A phenylalanine on a loop, close to a tryptophan on a neighbouring helix, gave the site its distinctive aromatic character. The target was a dinitrogenase iron-molybdenum cofactor biosynthesis domain-containing protein from Gammaproteobacteria, and the binder was a 93-residue miniprotein. All structures and binding effects described here were inferred by computation, not observed.

Target sequence: MELPDVERIGFGVIADKDEHAPVFSHSDRFWIVDLKRRKEVIWSEYRDNPYVQTCKEKYPNPSAIGDHPCDEELEIYRKIGEMLKDCKYVSGQNFGNYAADALEAAGTEAMMNFSHQPQEWVDSLIEARGYAGYRD

Starting binder: MTLREALEKLGVSDDVIDRAVDAFENYEDKSLEDIIDTFEEVFKQAADIDPDLAQLMMAFIIRLKKLSDLSDDTKKELLVKAMRFVFSGKRFN

The binder's fourth helix lay against the target helix carrying Trp121, while its fifth reached the target's Met112 and Phe114. Each round edited the best binder so far, called the working design.

The first round tested R63E, and the variant was predicted to bind about as strongly as the starting design. The binder's Arg63 had touched the target's Ser115 and Glu120. Glutamate formed a hydrogen bond to Ser115 but brought its negative charge near Glu120, effects that may have cancelled. Arginine stayed.

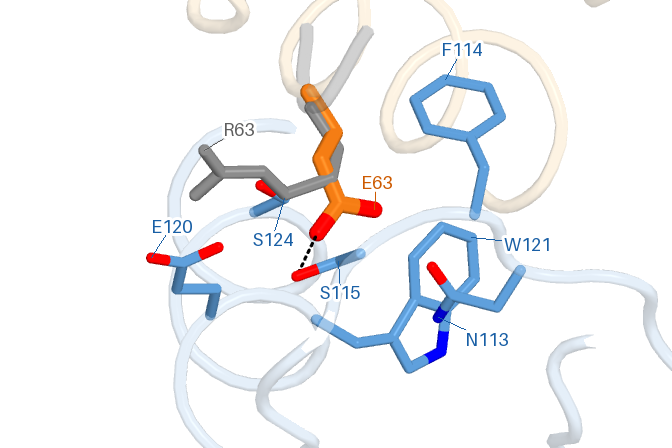
R63E near the target's Ser115 and Glu120, with the old side chain gray, the new one orange and target residues blue. Only one of the repeated predictions is pictured each time, with dashes for its possible hydrogen bonds; only those that persist from model to model count as bonds in the text.

Once F60S was made, the predicted interaction was greatly strengthened. The binder's Phe60 had rested against the target's Phe114 and Trp121. Serine instead hydrogen-bonded to the backbone of the target's Met112, and the binder's Ala59 gained a backbone hydrogen bond to the target's Ser124. Removing a bulky ring may have let the helix settle more closely. This variant became the working design.

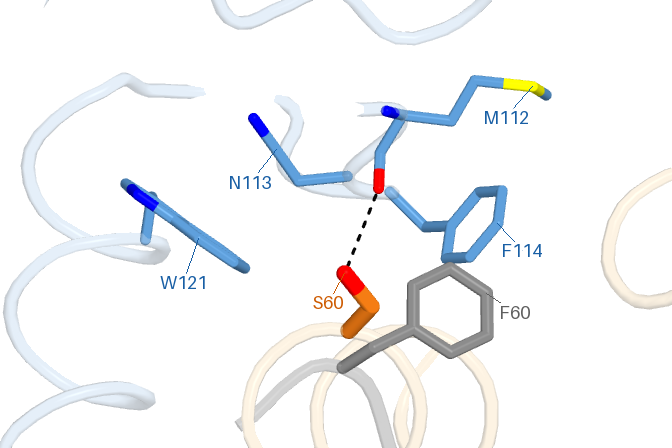
F60S beside the target's Met112, Phe114 and Trp121.

When the binder took on L56I and A82F, its modelled engagement was impaired. Ile56 kept the target's Tyr89 and Met111 and exchanged Arg38 for Trp121, while Phe82 extended from the target's Met112 to Phe114. However, both hydrogen bonds gained in the previous round disappeared. Neither edit could be blamed alone, and the pair was dropped.

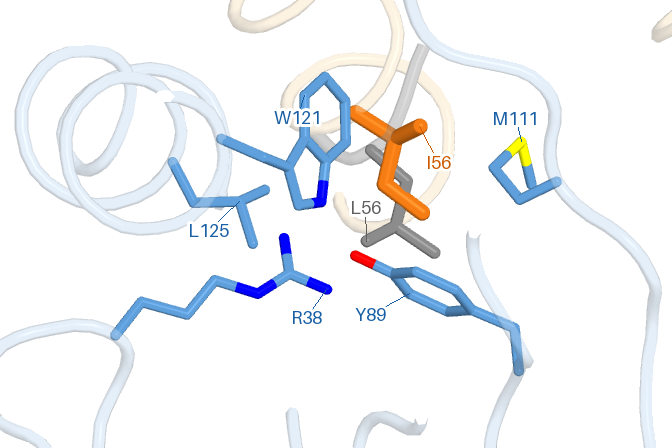
L56I among the target's Arg38, Tyr89, Met111 and Trp121.

With Q55W applied, predicted binding went up. The binder's Gln55 had hydrogen-bonded to the target's Arg38 and the backbone of Leu125. Tryptophan kept the backbone bond and spread across the target's Glu7, Leu35, Arg38, Tyr89, Leu125 and Ala128, apparently filling space that glutamine could not. The binder's Asp52 also gained a hydrogen bond to the target's Tyr134. The edit joined the working design.

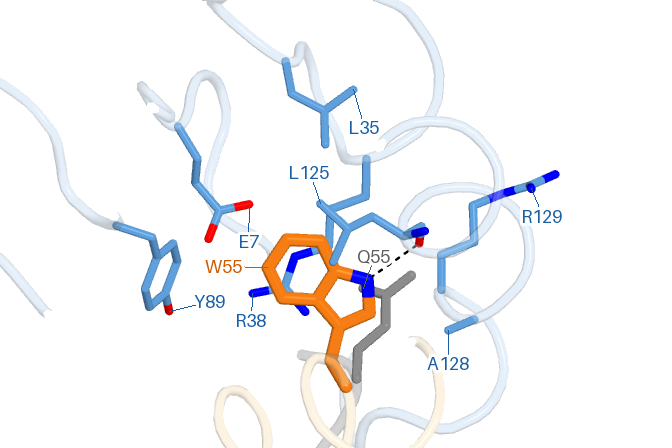
Q55W among the target's Glu7, Leu35, Arg38, Tyr89 and Leu125.

The W55G variant was expected to bind less strongly than the working design. Lacking a side chain, the binder's Gly55 only grazed the target's Arg38, Ala128, Tyr131 and Ala132, and the neighbouring contacts with Tyr134 were lost. This supported the idea that the ring's bulk mattered, and tryptophan remained.

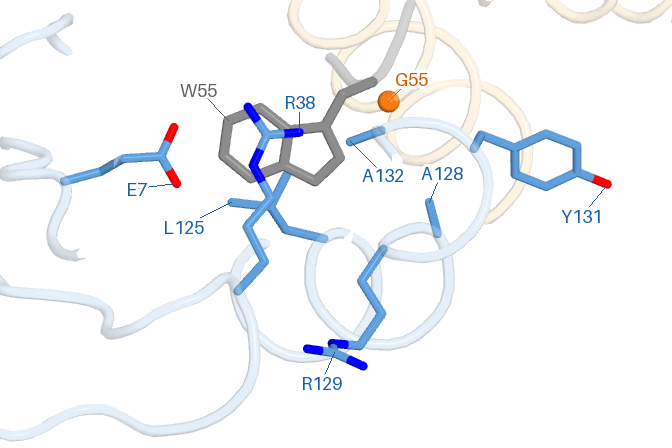
W55G near the target's Arg38, Ala128, Tyr131 and Ala132.

After M58S, the computed interaction was essentially preserved. Serine touched the target's Tyr131 as the binder's Met58 had, suggesting that a long hydrophobic side chain added little there. The working design kept methionine.

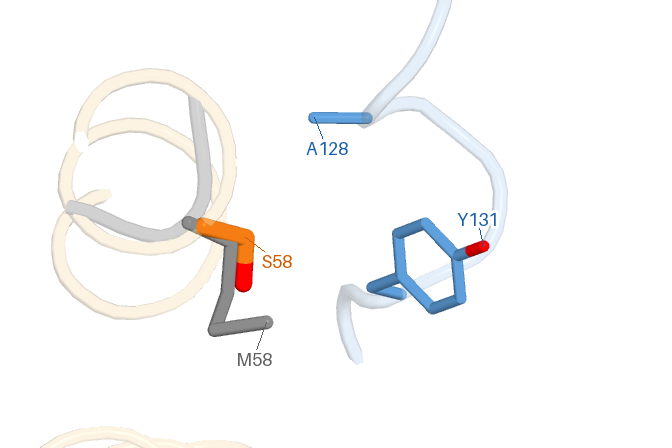
M58S beside the target's Ala128 and Tyr131.

D52V was predicted to impair engagement. Although close to the target's like-charged Glu7, the binder's Asp52 had formed salt bridges with Arg38 and Lys88 and a hydrogen bond to Tyr134. Valine merely leaned against Lys88. The loss of those polar bonds probably explained the decline, and aspartate was retained.

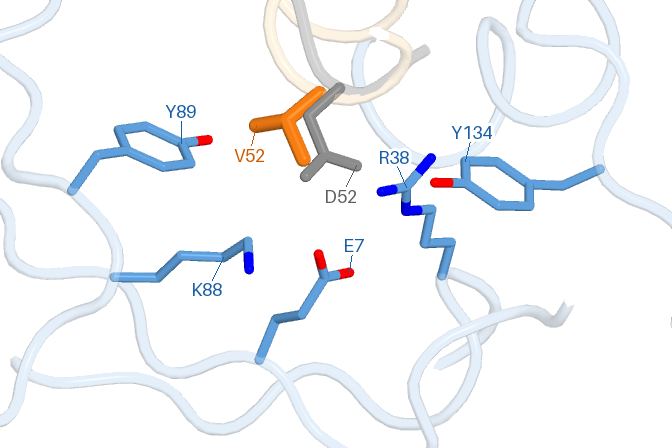
D52V near the target's Glu7, Arg38, Lys88 and Tyr134.

When F43T and L56I were applied together, modelled binding rose. The binder's residue 43 had no consistent target contact in either form, and Ile56 met the target's Tyr89 and Met111 just as leucine had. Elsewhere, the binder's Pro51 reached the target's Gly133, and its Met58 reached Ala128. These small shifts did not clearly explain the gain, and L56I had earlier been part of a weaker pair, so neither edit could claim the credit. Both entered the working design.

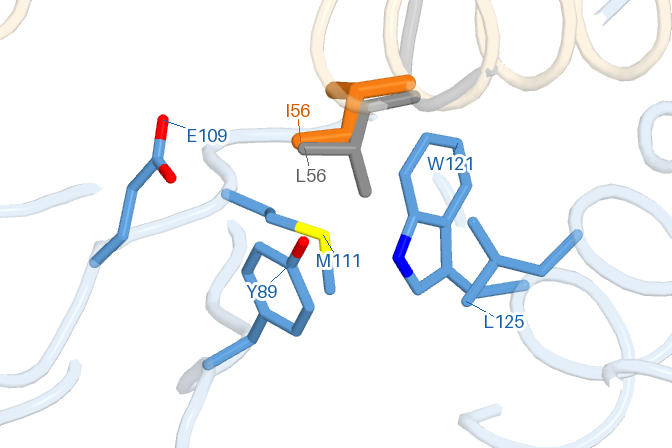
L56I beside the target's Tyr89 and Met111.

The R63F variant was computed to bind about as well as the working design. The binder's Arg63 had by now come to lie against the target's Phe114 and Glu120. Phenylalanine added Ser115 and Trp121, but the binder's Leu64 and Leu67 lost touch with Phe114. Contacts seemed to have been traded with no net benefit, and arginine stayed.

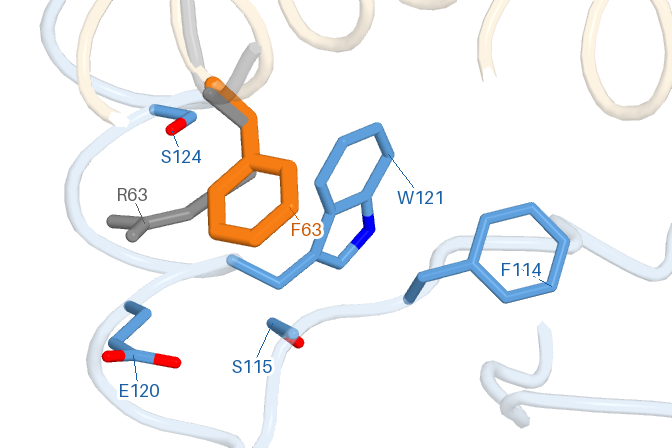
R63F among the target's Phe114, Ser115, Glu120 and Trp121.

Once L78M was made, the predicted interaction remained much the same. Methionine replaced the binder's Leu78 against the target's Phe114, one nonpolar side chain standing in for another. The edit was not kept.

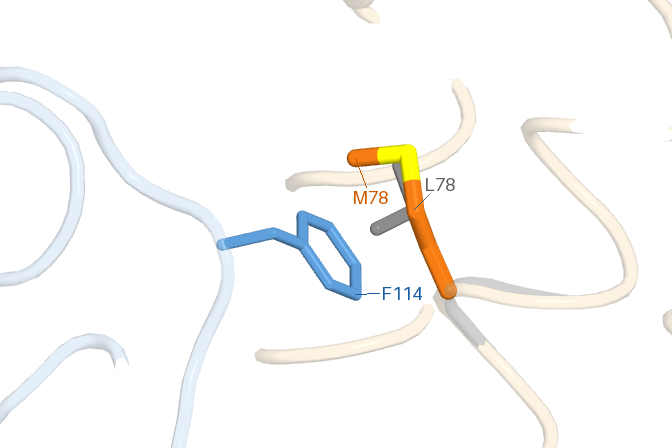
L78M beside the target's Phe114.

When the binder took on A59Y, its expected engagement was severely impaired. Its Ala59 had nestled against the target's Trp121, Ser124 and Leu125. Tyrosine kept these neighbours, reached Met111 and hydrogen-bonded to Asn113, all on the target. The extra contacts probably came at the price of crowding a spot suited to a methyl group. Alanine was retained.

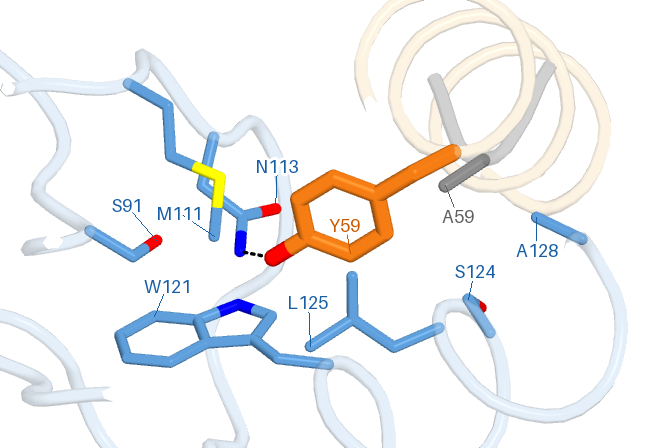
A59Y among the target's Met111, Asn113, Trp121, Ser124 and Leu125.

With L64Y, predicted binding went down. Like the binder's Leu64, tyrosine touched the target's Phe114, and it added a hydrogen bond to that residue's backbone. Yet the binder's Arg63 and Leu67 both lost contact with Phe114, suggesting that the larger ring disturbed the packing around it. Leucine stayed.

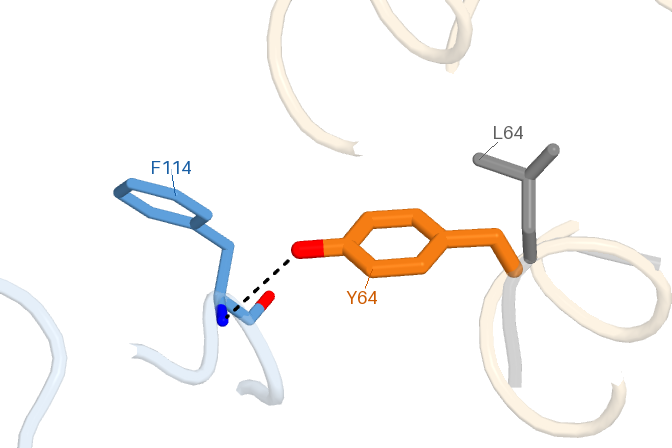
L64Y beside the target's Phe114.

The D52W variant was predicted to bind far less strongly. Tryptophan lay against the target's Lys88, Tyr89, Glu109 and Met111, but gave up the salt bridges and hydrogen bond of the binder's Asp52. The binder's Trp55 also lost the target's Tyr89. As with valine, nonpolar contact seemed a poor substitute for charge pairing, and the edit was discarded.

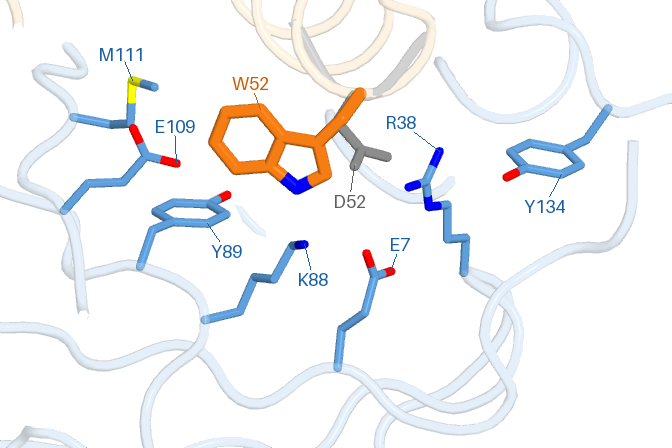
D52W among the target's Arg38, Lys88, Tyr89, Glu109 and Met111.

Once A47I and L64Y were made, the modelled interaction was undermined. The binder's Ala47 had shared a backbone-to-backbone hydrogen bond with the target's Gly133, whereas isoleucine touched Ala132 instead. Tyr64 again bonded to the backbone of the target's Phe114, while the binder's Arg63 lost that residue. Since L64Y alone had already lowered predicted binding, the effect of A47I remained unclear. Neither was kept.

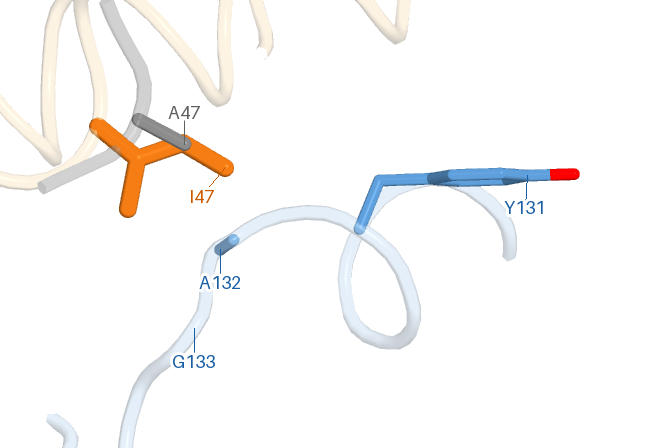
A47I near the target's Tyr131, Ala132 and Gly133.

A59E was expected to impair engagement sharply. Glutamate kept the same target neighbours as the binder's Ala59 and added a hydrogen bond to Trp121. Burying a charge there was probably costly, but the similar result with tyrosine pointed to size as the shared problem. Alanine again remained.

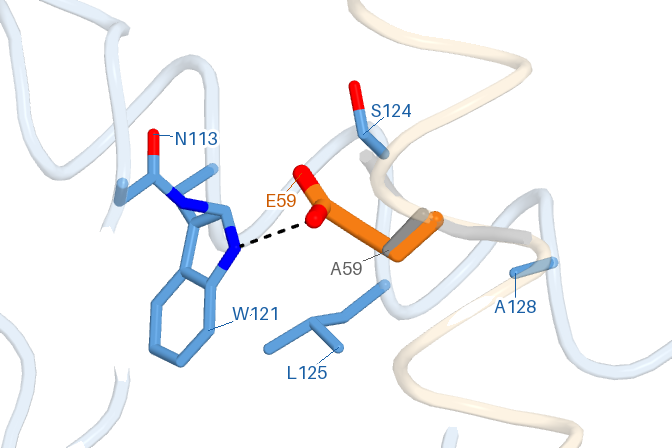
A59E against the target's Trp121, Ser124 and Leu125.

When L78A was applied, computed binding stayed roughly flat. Even alanine still touched the target's Phe114, so, taken with the methionine result, side-chain length seemed to matter little at the binder's position 78. The working design kept leucine.

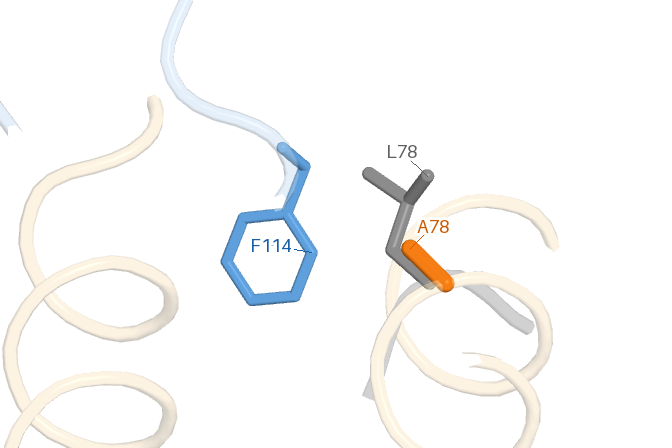
L78A beside the target's Phe114.

The K66N variant was predicted to bind about as strongly as the working design. The binder's Lys66 had formed a salt bridge with the target's Glu127, which asparagine only brushed. Either that bridge contributed little, or a new hydrogen bond from the binder's Arg63 to the target's Ser115 compensated. Lysine stayed.

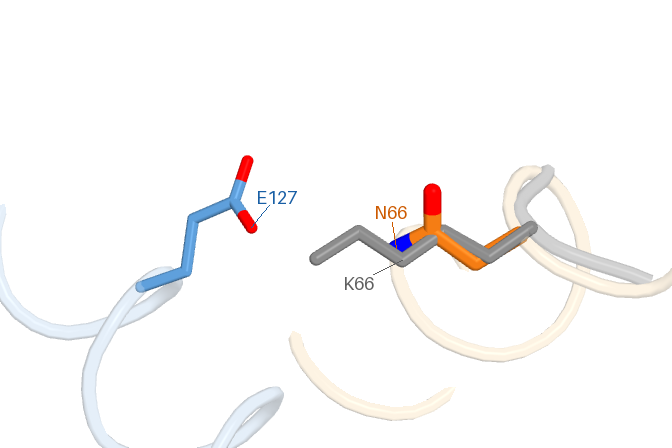
K66N near the target's Glu127.

With L64F and R91Y in place, the predicted interaction was weakened. Phe64 touched the target's Phe114, but the binder's Arg63 and Leu67 lost it, echoing L64Y. Tyr91 gave up arginine's salt bridge with the target's Glu109 and found no lasting partner. Either edit could have contributed, and both were dropped.

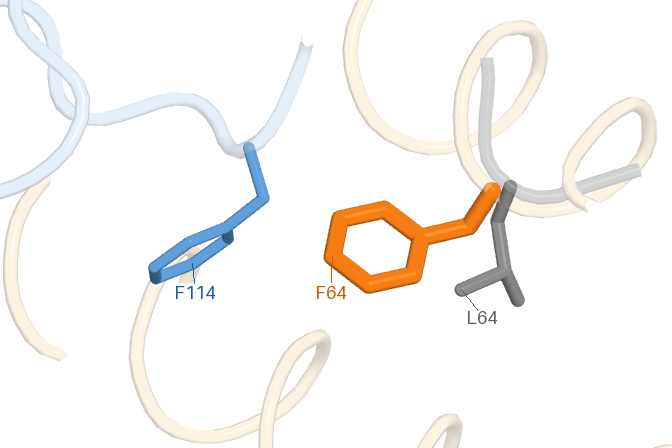
L64F beside the target's Phe114.

The best design overall came from the eighth round and carried F43T, Q55W, L56I and F60S. It was predicted to bind far better than the starting design, and its interface was modelled with confidence.

Final binder: MTLREALEKLGVSDDVIDRAVDAFENYEDKSLEDIIDTFEEVTKQAADIDPDLAWIMMASIIRLKKLSDLSDDTKKELLVKAMRFVFSGKRFN

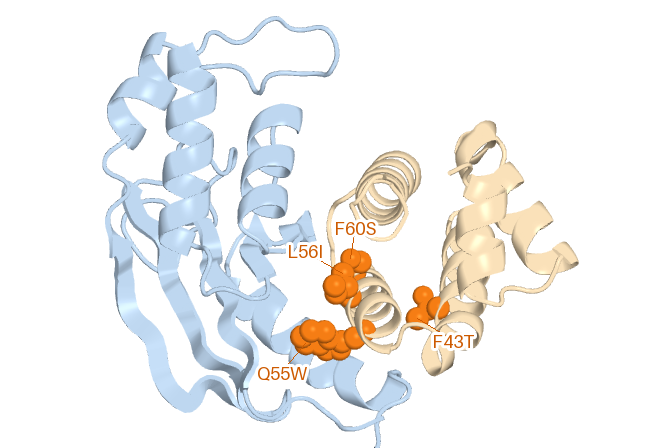
The final complex, with the target pale blue, the binder pale orange and side chains that differ from the start as orange spheres.

The predictions favored a binder whose fourth helix matched the target's surface in both size and charge. That meant aspartate at binder position 52 to pair with the target's Arg38 and Lys88, tryptophan at 55 to fill the space by Leu35, Tyr89 and Leu125, and an aliphatic residue at 56 against Tyr89 and Met111. Near the target's Trp121, small side chains did best, with alanine at 59 and serine at 60. Leucine at 64 suited Phe114, while positions 58, 63, 66 and 78 tolerated the substitutions tried. The modelled results argued against nonpolar replacements at 52, an emptied position 55, bulk at 59 or 60, and aromatic rings at 64, even when a new side chain offered an extra hydrogen bond.